# Mutating an antibody against an ASCH domain-containing protein

A tryptophan on a loop, flanked by glycine and proline, marks the site where an antibody Fv meets its target, an ASCH domain-containing protein from Nostocales.

Target sequence: MKALSVRQPWAWAIIYALKDIENRGWPIHYRGDILIHAAKTCTKKEYQVAREFCQGMGIVIPDLISLRRGQVIGIVTIVDCKFSQVASGWGLPGQYHWKLENPREITPIPYIGRLGIFEVPDDLVMEVAA

Starting antibody: VH: QVQLQESGPGLVKPSETLSLTCTVSGFSVSDYNLHWVRQAPGKGLEWLGVIDDEGLTLYNTPFTSRLTISVDTSKNQFSLKLSSVTAADTAVYYCARDDNYILVHWGQGTLVTVSS VL: EIVLTQSPDFQSVTPKEKVTITCRASQSIDLSVHWYQQKPDQSPKLLIKHASILQSGIPSRFSGSGSGTDFTLTINSLEAEDAATYYCQQNVNGRYTFGQGTKLEIK

Modelled complex:
């Protein structure tokens, strides 16, 4: 199953805070489900910047120590991809906005992430029951 | 001021390992994605690969078995090793930093010749 | 696997003329083409990003256009200092490839 590594707390925001745009410097043609892997590294500076951004949107993020890292944490569906020079909600200017829908939890999978899109064996993926 | 500088041997024998270091200043290697690109004499640019601040890499497909890119945060450096070189690996080697996935800052390049 | 093909490979040009260089992608790359200038014995210099966005410090005589598979770099009034090799580059899926280059020389 395809997976994407995302830095915390943005990975948390995709799965739990309805973050519906992933910002990347390149487009994606794939449409469908993708696993969200929470990256291993999140510095105090990165966390503080993201906390301030989320606070501006009225969202309270978990404490840095409680965020899952180095793990696949959820599934989301990529439904569109567009370049935008204008900020829009979760979208940053001068970026490709990967439009995301249908976020859902999985049983977390410890996994070493890779740059770009990578594969995680399907038999490891267990969605959390609704 | 952002600067990148390649260093290493200018001559490497066939079948040996080409090893280069990029020393950077004006930024930390731990804050950016860092690239190697090469150019054979009279030829075009060829991307080799990238390394992030976590040490994760992505290599251009022809090089996946021979290329290693690594970072040394304590020295503010990153490096390239290319094993089993041939004359086809003779090139100017550039290190580069991306700014939001765009290669904006480049080193001056260093020529590496593979010859007996 | 995305191949970028530039045209022409070489062009001899007269100062103050308009110059057009094309770049064709083997599959759609949306706006993910970036243009570089490289002068002899120098490293590449970014001119245009995302098909049409002029990099800071680049003269306004340079412009870029296109989307999908067909892209163009335009120099609207060539100056002698523009003699160089020009490369298009794509970075779709985080993998970087360059076109083969277009060399411009002054007549």

Numbering is sequential along each chain. All structures and effects come from comparing computed models, and none is measured. The starting antibody is the first running best.

## Light-chain N91L

Light-chain Asn91 only grazes target Gly25 and Trp26. Does N91L make the antibody a less effective binder in the model?

No, it is predicted to be about equally effective, and the mutation is not kept. Leucine rests against target Trp26, but light-chain Ser32 loses a hydrogen bond to target Tyr96 and heavy-chain Tyr101 leaves target Arg24. Gain and losses may cancel.

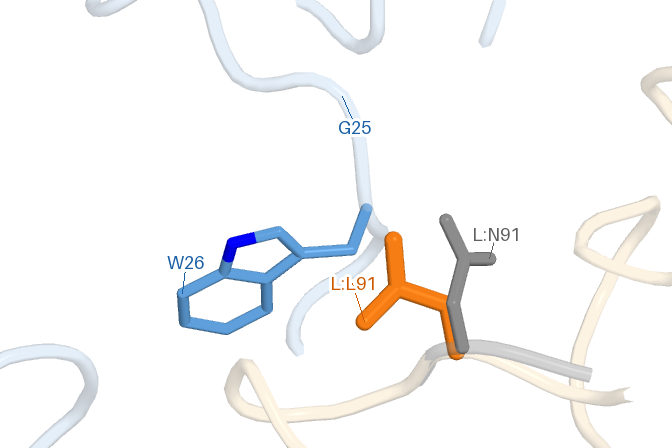
Light-chain N91L beside target Gly25 and Trp26, with the old side chain gray, the new one orange and target residues blue. The close-ups each come from a single predicted structure, whose polar contacts are dashed; the text goes by what most predictions agree on, which may be fewer bonds.

## Light-chain N91D

The same asparagine, at the fringe of target Gly25 and Trp26, becomes aspartate. How does this variant compare with the running best?

It is predicted to bind far worse, and the model cannot place it reliably. Since leucine is tolerated, the likely trouble is a negative charge with no partner.

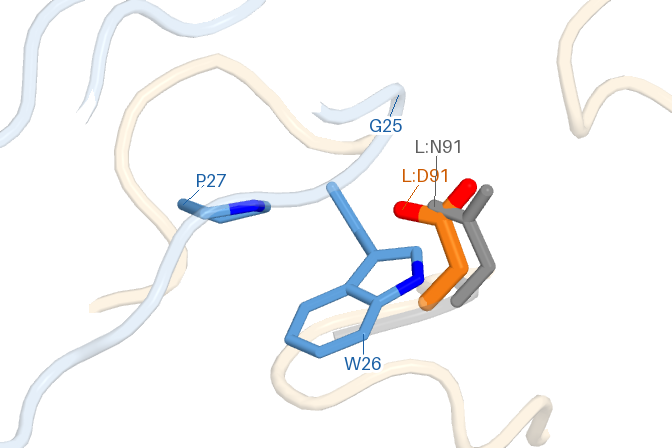
Light-chain N91D near target Gly25, Trp26 and Pro27.

## Heavy-chain T57W

Heavy-chain Thr57 just brushes target Leu115. Does T57W weaken or strengthen the modelled grip?

Neither: the predicted grip is essentially unchanged, and threonine stays. Tryptophan lies against target Arg114 and heavy-chain Val50 reaches target Leu115, but this extra packing apparently adds little.

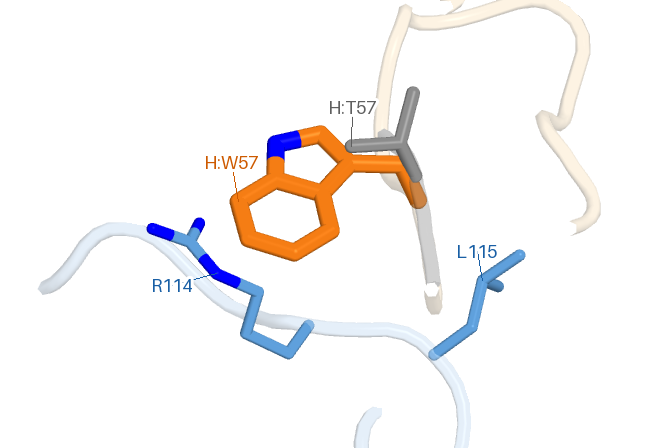
Heavy-chain T57W with target Arg114 and Leu115.

## Heavy-chain D53Y

Heavy-chain Asp53 forms a salt bridge with target Arg7. With D53Y, does the modelled antibody become less sticky?

Yes, it is predicted to be much less sticky. Tyrosine hydrogen-bonds to target Arg7 and presses on it and Thr41, while heavy-chain Glu54 loses its own salt bridge to Arg7 and a hydrogen bond to Thr41. The ring probably does harm by disturbing this neighbour, beyond simply removing a charge.

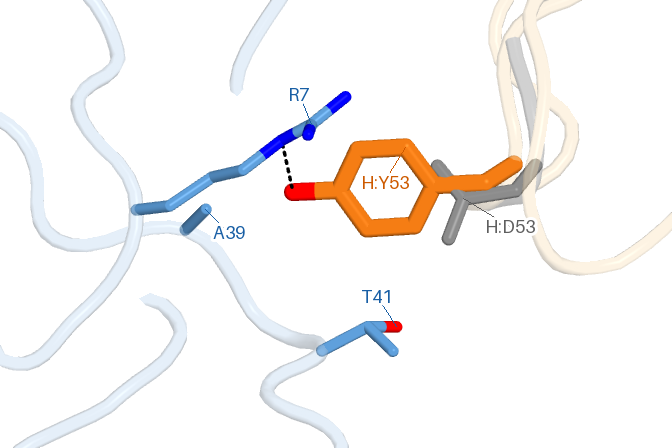
Heavy-chain D53Y with target Arg7, Ala39 and Thr41.

## Light-chain S32R/N91Y

Light-chain Ser32 touches target Pro27 and hydrogen-bonds to target Tyr96, while light-chain Asn91 skims target Gly25 and Trp26. What would you expect from S32R/N91Y?

Expect far weaker binding. No dependable arrangement emerges. Larger side chains may crowd the target loop, though neither mutation can be blamed alone.

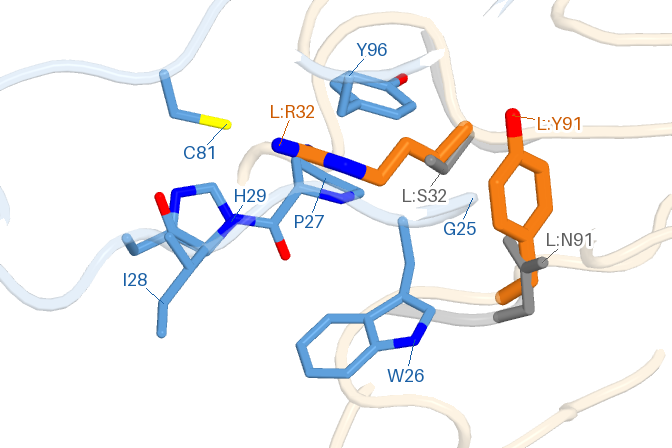
Light-chain S32R/N91Y laid onto the earlier design's pose, near target Gly25 to His29 and Tyr96.

## Heavy-chain L56N and light-chain Y96F

Heavy-chain Leu56 lies along target Gly113, Arg114 and Leu115; the light chain's own Tyr96 has no lasting target contact. Do L56N and Y96F make predicted binding less effective?

No, the prediction is more effective binding, and this variant becomes the running best. Asn56 only grazes target Gly113 and Leu115, Phe96 still has no lasting contact, and heavy-chain Glu54 gains a backbone hydrogen bond to target Lys40. The heavy-chain loop may settle better, but the contacts do not reveal which mutation helps.

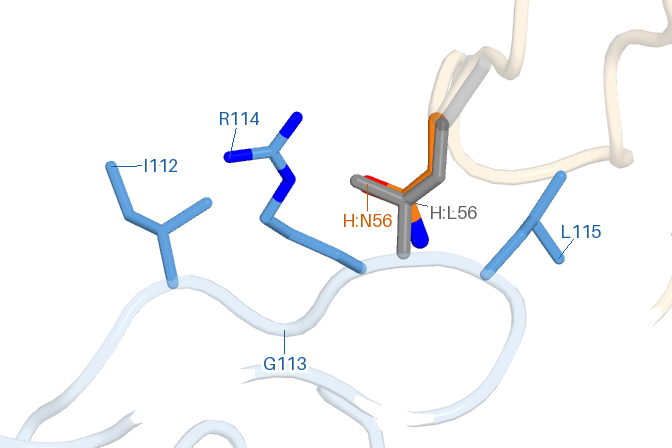
Heavy-chain L56N beside target Ile112 to Leu115.

## Heavy-chain N56L and light-chain N93D

Heavy-chain Asn56 skims target Gly113 and Leu115. Light-chain Asn93 touches target Trp26 and Ile117 and hydrogen-bonds to the latter's backbone. Following N56L and N93D, how does the variant compare with the running best?

It is predicted to bind worse. The restored leucine meets target Gly113 and Arg114, and heavy-chain Glu54 loses its new bond. Asp93 exchanges the asparagine's contacts for a backbone bond with target Pro27. Either mutation could be responsible.

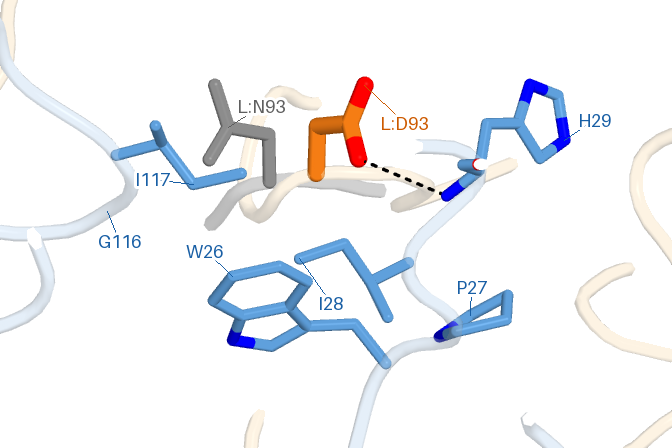
Light-chain N93D among target Trp26, Pro27 and Ile117.

## Heavy-chain N100I and light-chain I29R

Heavy-chain Asn100 lightly contacts target Gly25, Gly94 and Gln95, as light-chain Ile29 does target Pro27, His29 and Tyr96. Do N100I and I29R loosen or tighten the modelled grip?

They loosen the predicted grip. Ile100 meets target Gln95, and Arg29 rests on target His29 and bonds to its backbone. Despite further gains, heavy-chain Leu58 leaves target Leu115, and light-chain Asp30 and Leu31 leave target Pro27 and Phe83. The established packing seems worth more than its replacement.

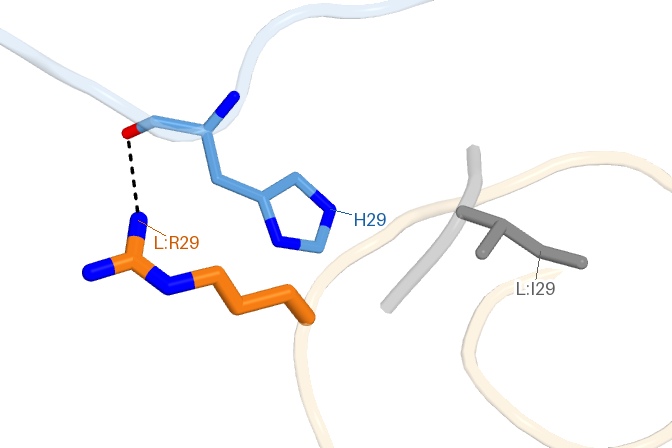
Light-chain I29R at target His29, with the old binder laid onto the new pose.

## Light-chain G94L

Light-chain Gly94 scarcely reaches target Trp26. With G94L, is the modelled antibody less sticky?

No, it is predicted to be about as sticky, and the running best stands. Leucine contacts target Trp26 and Leu115. Perhaps offsetting this, heavy-chain Tyr101 loses its packing with target Gly25, and light-chain Asp30 and Asn93 lose theirs with target Pro27 and Trp26.

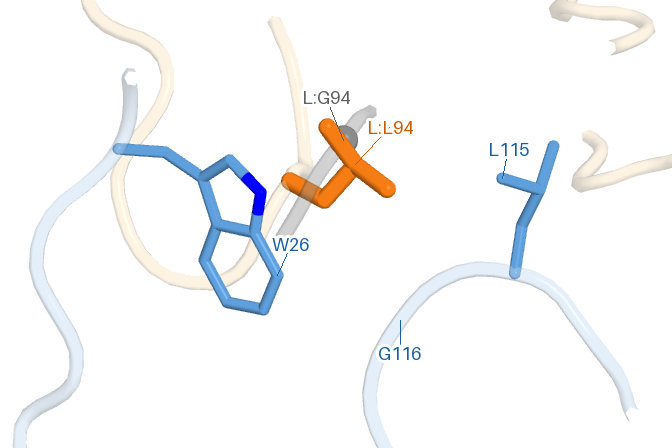
Light-chain G94L with target Trp26, Leu115 and Gly116.

## Light-chain I29W/S32W

Light-chain Ile29 grazes target Pro27, His29 and Tyr96, while light-chain Ser32 touches that proline and bonds to that tyrosine. What would you expect from I29W/S32W?

Expect much weaker binding. The model finds no trustworthy placement, plausibly because two tryptophans overfill the space beside the target loop.

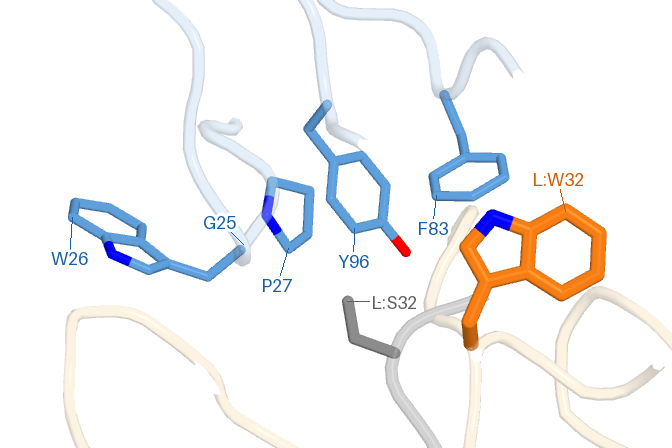
Light-chain S32W near target Pro27, Phe83 and Tyr96.

## Heavy-chain D52M

Heavy-chain Asp52 sits against target Leu115. Does D52M render predicted binding less effective?

Yes, the prediction is far less effective binding, with no reliable docking. Methionine might seem a natural partner for leucine, so the contact does not explain this. The short aspartate may help shape its own loop.

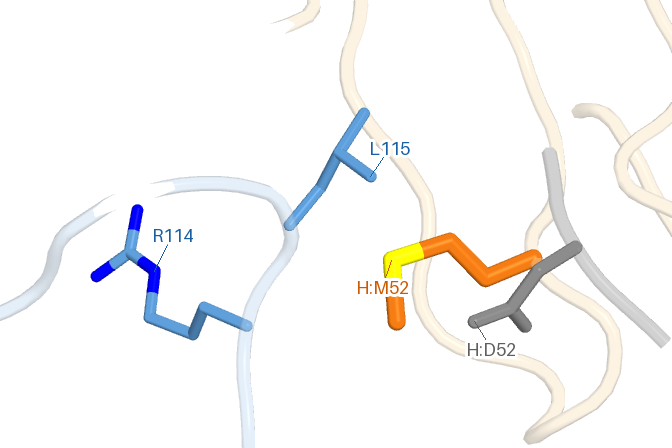
Heavy-chain D52M near target Arg114 and Leu115.

## Light-chain G94M

Light-chain Gly94, in faint contact with target Trp26, now becomes methionine. How does this variant compare with the running best?

It is predicted to bind better and becomes the running best. Like leucine, methionine spans target Trp26 and Leu115, but the surrounding contacts survive. Light-chain Asp30 also reaches target Tyr96, and light-chain Asn91 bonds to the backbone of target Gly25. A flexible, unbranched side chain probably fits with less disturbance.

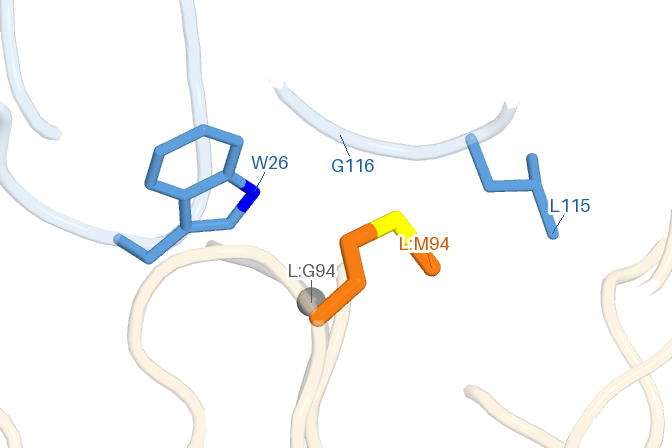
Light-chain G94M with target Trp26, Leu115 and Gly116.

## Heavy-chain Y101P and light-chain S32R

Heavy-chain Tyr101 covers target Arg24, Gly25 and Trp26; light-chain Ser32 engages target Pro27 and Tyr96. Do Y101P and S32R weaken or strengthen the modelled grip?

They greatly weaken the predicted grip. Proline touches only target Gly25, and arginine leans on target Tyr96 without serine's hydrogen bonds. Light-chain His50 picks up a bond to that tyrosine, but light-chain Asp30 and Leu31 lose packing. Both the missing ring and crowding at position 32 may contribute.

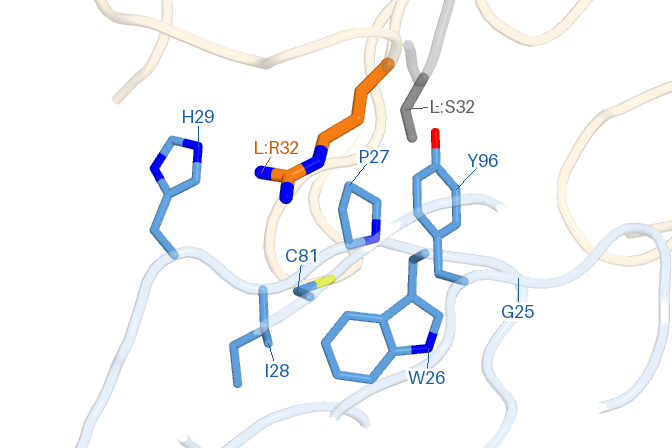
Light-chain S32R near target Gly25 to His29 and Tyr96.

## Light-chain D30I

Light-chain Asp30 lies against target Pro27 and Tyr96. With D30I, does the modelled antibody become less sticky?

Yes, it is predicted to be far less sticky. Isoleucine retains only target Tyr96, light-chain Ser32 loses a hydrogen bond to that residue, and heavy-chain Tyr101 leaves target Arg24. The branched side chain may shift the loop, though similar losses with N91L cost little, so the contacts explain this only partly.

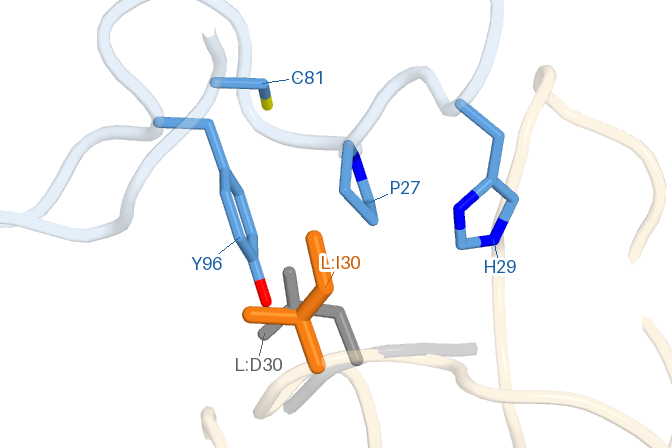
Light-chain D30I with target Pro27, His29, Cys81 and Tyr96.

## Heavy-chain Y101D and light-chain S32F

Heavy-chain Tyr101 spans target Arg24 to Trp26, and light-chain Ser32 meets target Pro27 and Tyr96. What would you expect from Y101D with S32F?

Expect far weaker binding. Aspartate bonds to the backbone of target Gly25 but misses Arg24. Phenylalanine touches serine's partners without its hydrogen bonds, and light-chain Asp30 and Leu31 again lose packing. Bulk at position 32 is a recurring suspect, though not tested alone.

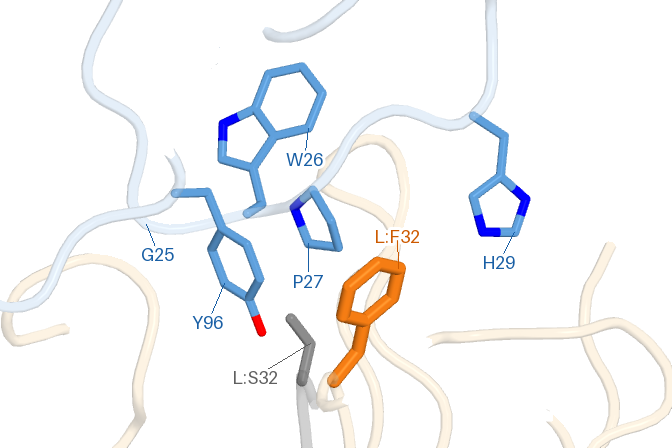
Light-chain S32F near target Trp26, Pro27 and Tyr96.

## Light-chain N93D

Light-chain Asn93 touches target Trp26 and hydrogen-bonds to the backbone of target Ile117. Does N93D alone make predicted binding less effective?

Yes, the variant is computed to be less effective. Aspartate bonds instead to the target backbone at Pro27 and His29, and light-chain Asp30, light-chain Ser32 and heavy-chain Tyr101 lose some contact. Asparagine's amide probably donates a hydrogen bond that aspartate cannot.

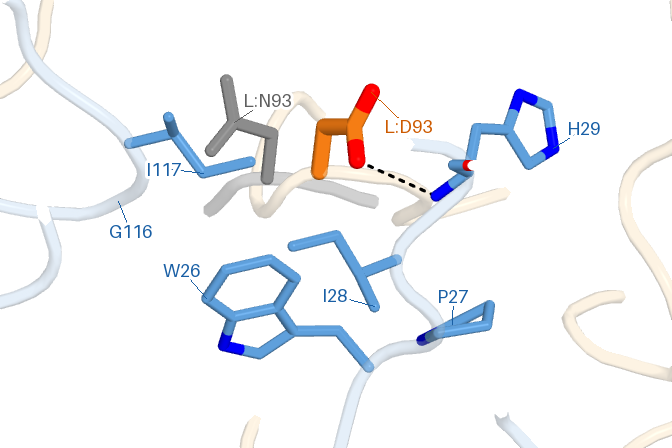
Light-chain N93D among target Trp26, Pro27, His29 and Ile117.

## Heavy-chain D53R/T57P

Heavy-chain Asp53 pairs with target Arg7, and heavy-chain Thr57 brushes target Leu115. Following D53R/T57P, how does the variant compare with the running best?

It is predicted to bind comparably and is not kept. Arginine lies against the like-charged target Arg7 but forms a salt bridge with target Glu46, which may compensate. Proline makes no lasting contact. Heavy-chain Glu54 keeps its salt bridge, a possible reason this variant fares better than D53Y.

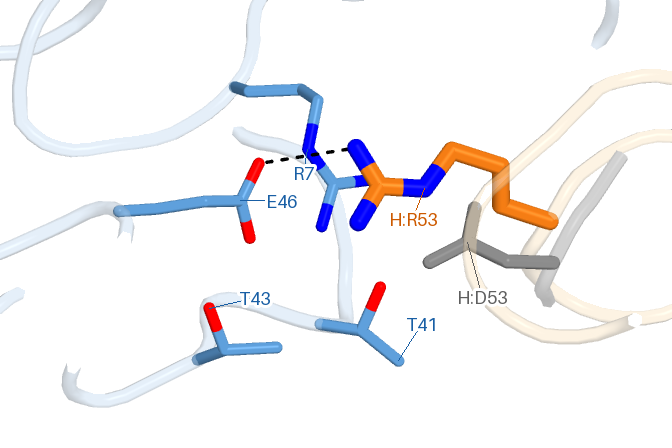
Heavy-chain D53R with target Arg7, Thr41, Thr43 and Glu46.

## Heavy-chain L56N and light-chain G94M/Y96F

These mutations give the best design overall, predicted to bind far better than the starting antibody.

Final sequence: VH: QVQLQESGPGLVKPSETLSLTCTVSGFSVSDYNLHWVRQAPGKGLEWLGVIDDEGNTLYNTPFTSRLTISVDTSKNQFSLKLSSVTAADTAVYYCARDDNYILVHWGQGTLVTVSS VL: EIVLTQSPDFQSVTPKEKVTITCRASQSIDLSVHWYQQKPDQSPKLLIKHASILQSGIPSRFSGSGSGTDFTLTINSLEAEDAATYYCQQNVNMRFTFGQGTKLEIK

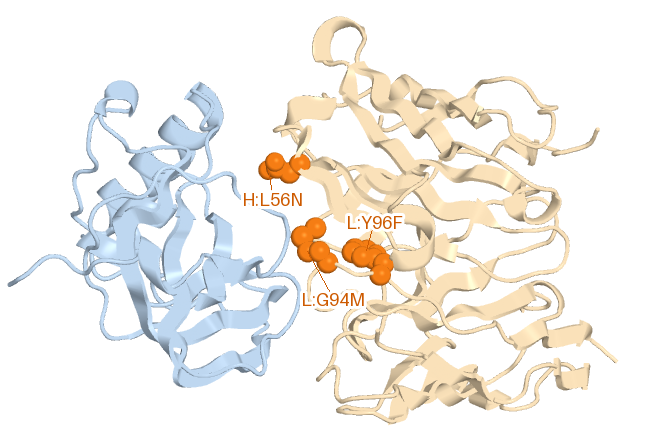
The final complex, with the target pale blue, the antibody pale orange and the mutated side chains as orange spheres.

Around target Trp26, the predictions favor a flexible hydrophobic methionine at light-chain 94, reaching across to target Leu115, and an amide at light-chain 93 for the backbone of target Ile117. Near target Pro27 and Tyr96 they favor aspartate at light-chain 30. A small hydrogen-bonding serine at light-chain 32 and an aromatic ring at heavy-chain 101 also look useful, as does the pair of heavy-chain Asn56 and light-chain Phe96, though all of these rest on combined mutations.

On the heavy-chain side, the predictions favor keeping Asp52 against target Leu115 and leaving Glu54 free to engage target Arg7, Lys40 and Thr41. They disfavor aspartate at light-chain 91 or 93, tyrosine at heavy-chain 53, isoleucine at light-chain 30 and probably bulk at light-chain 32. New contacts appear to pay only when the existing ones survive.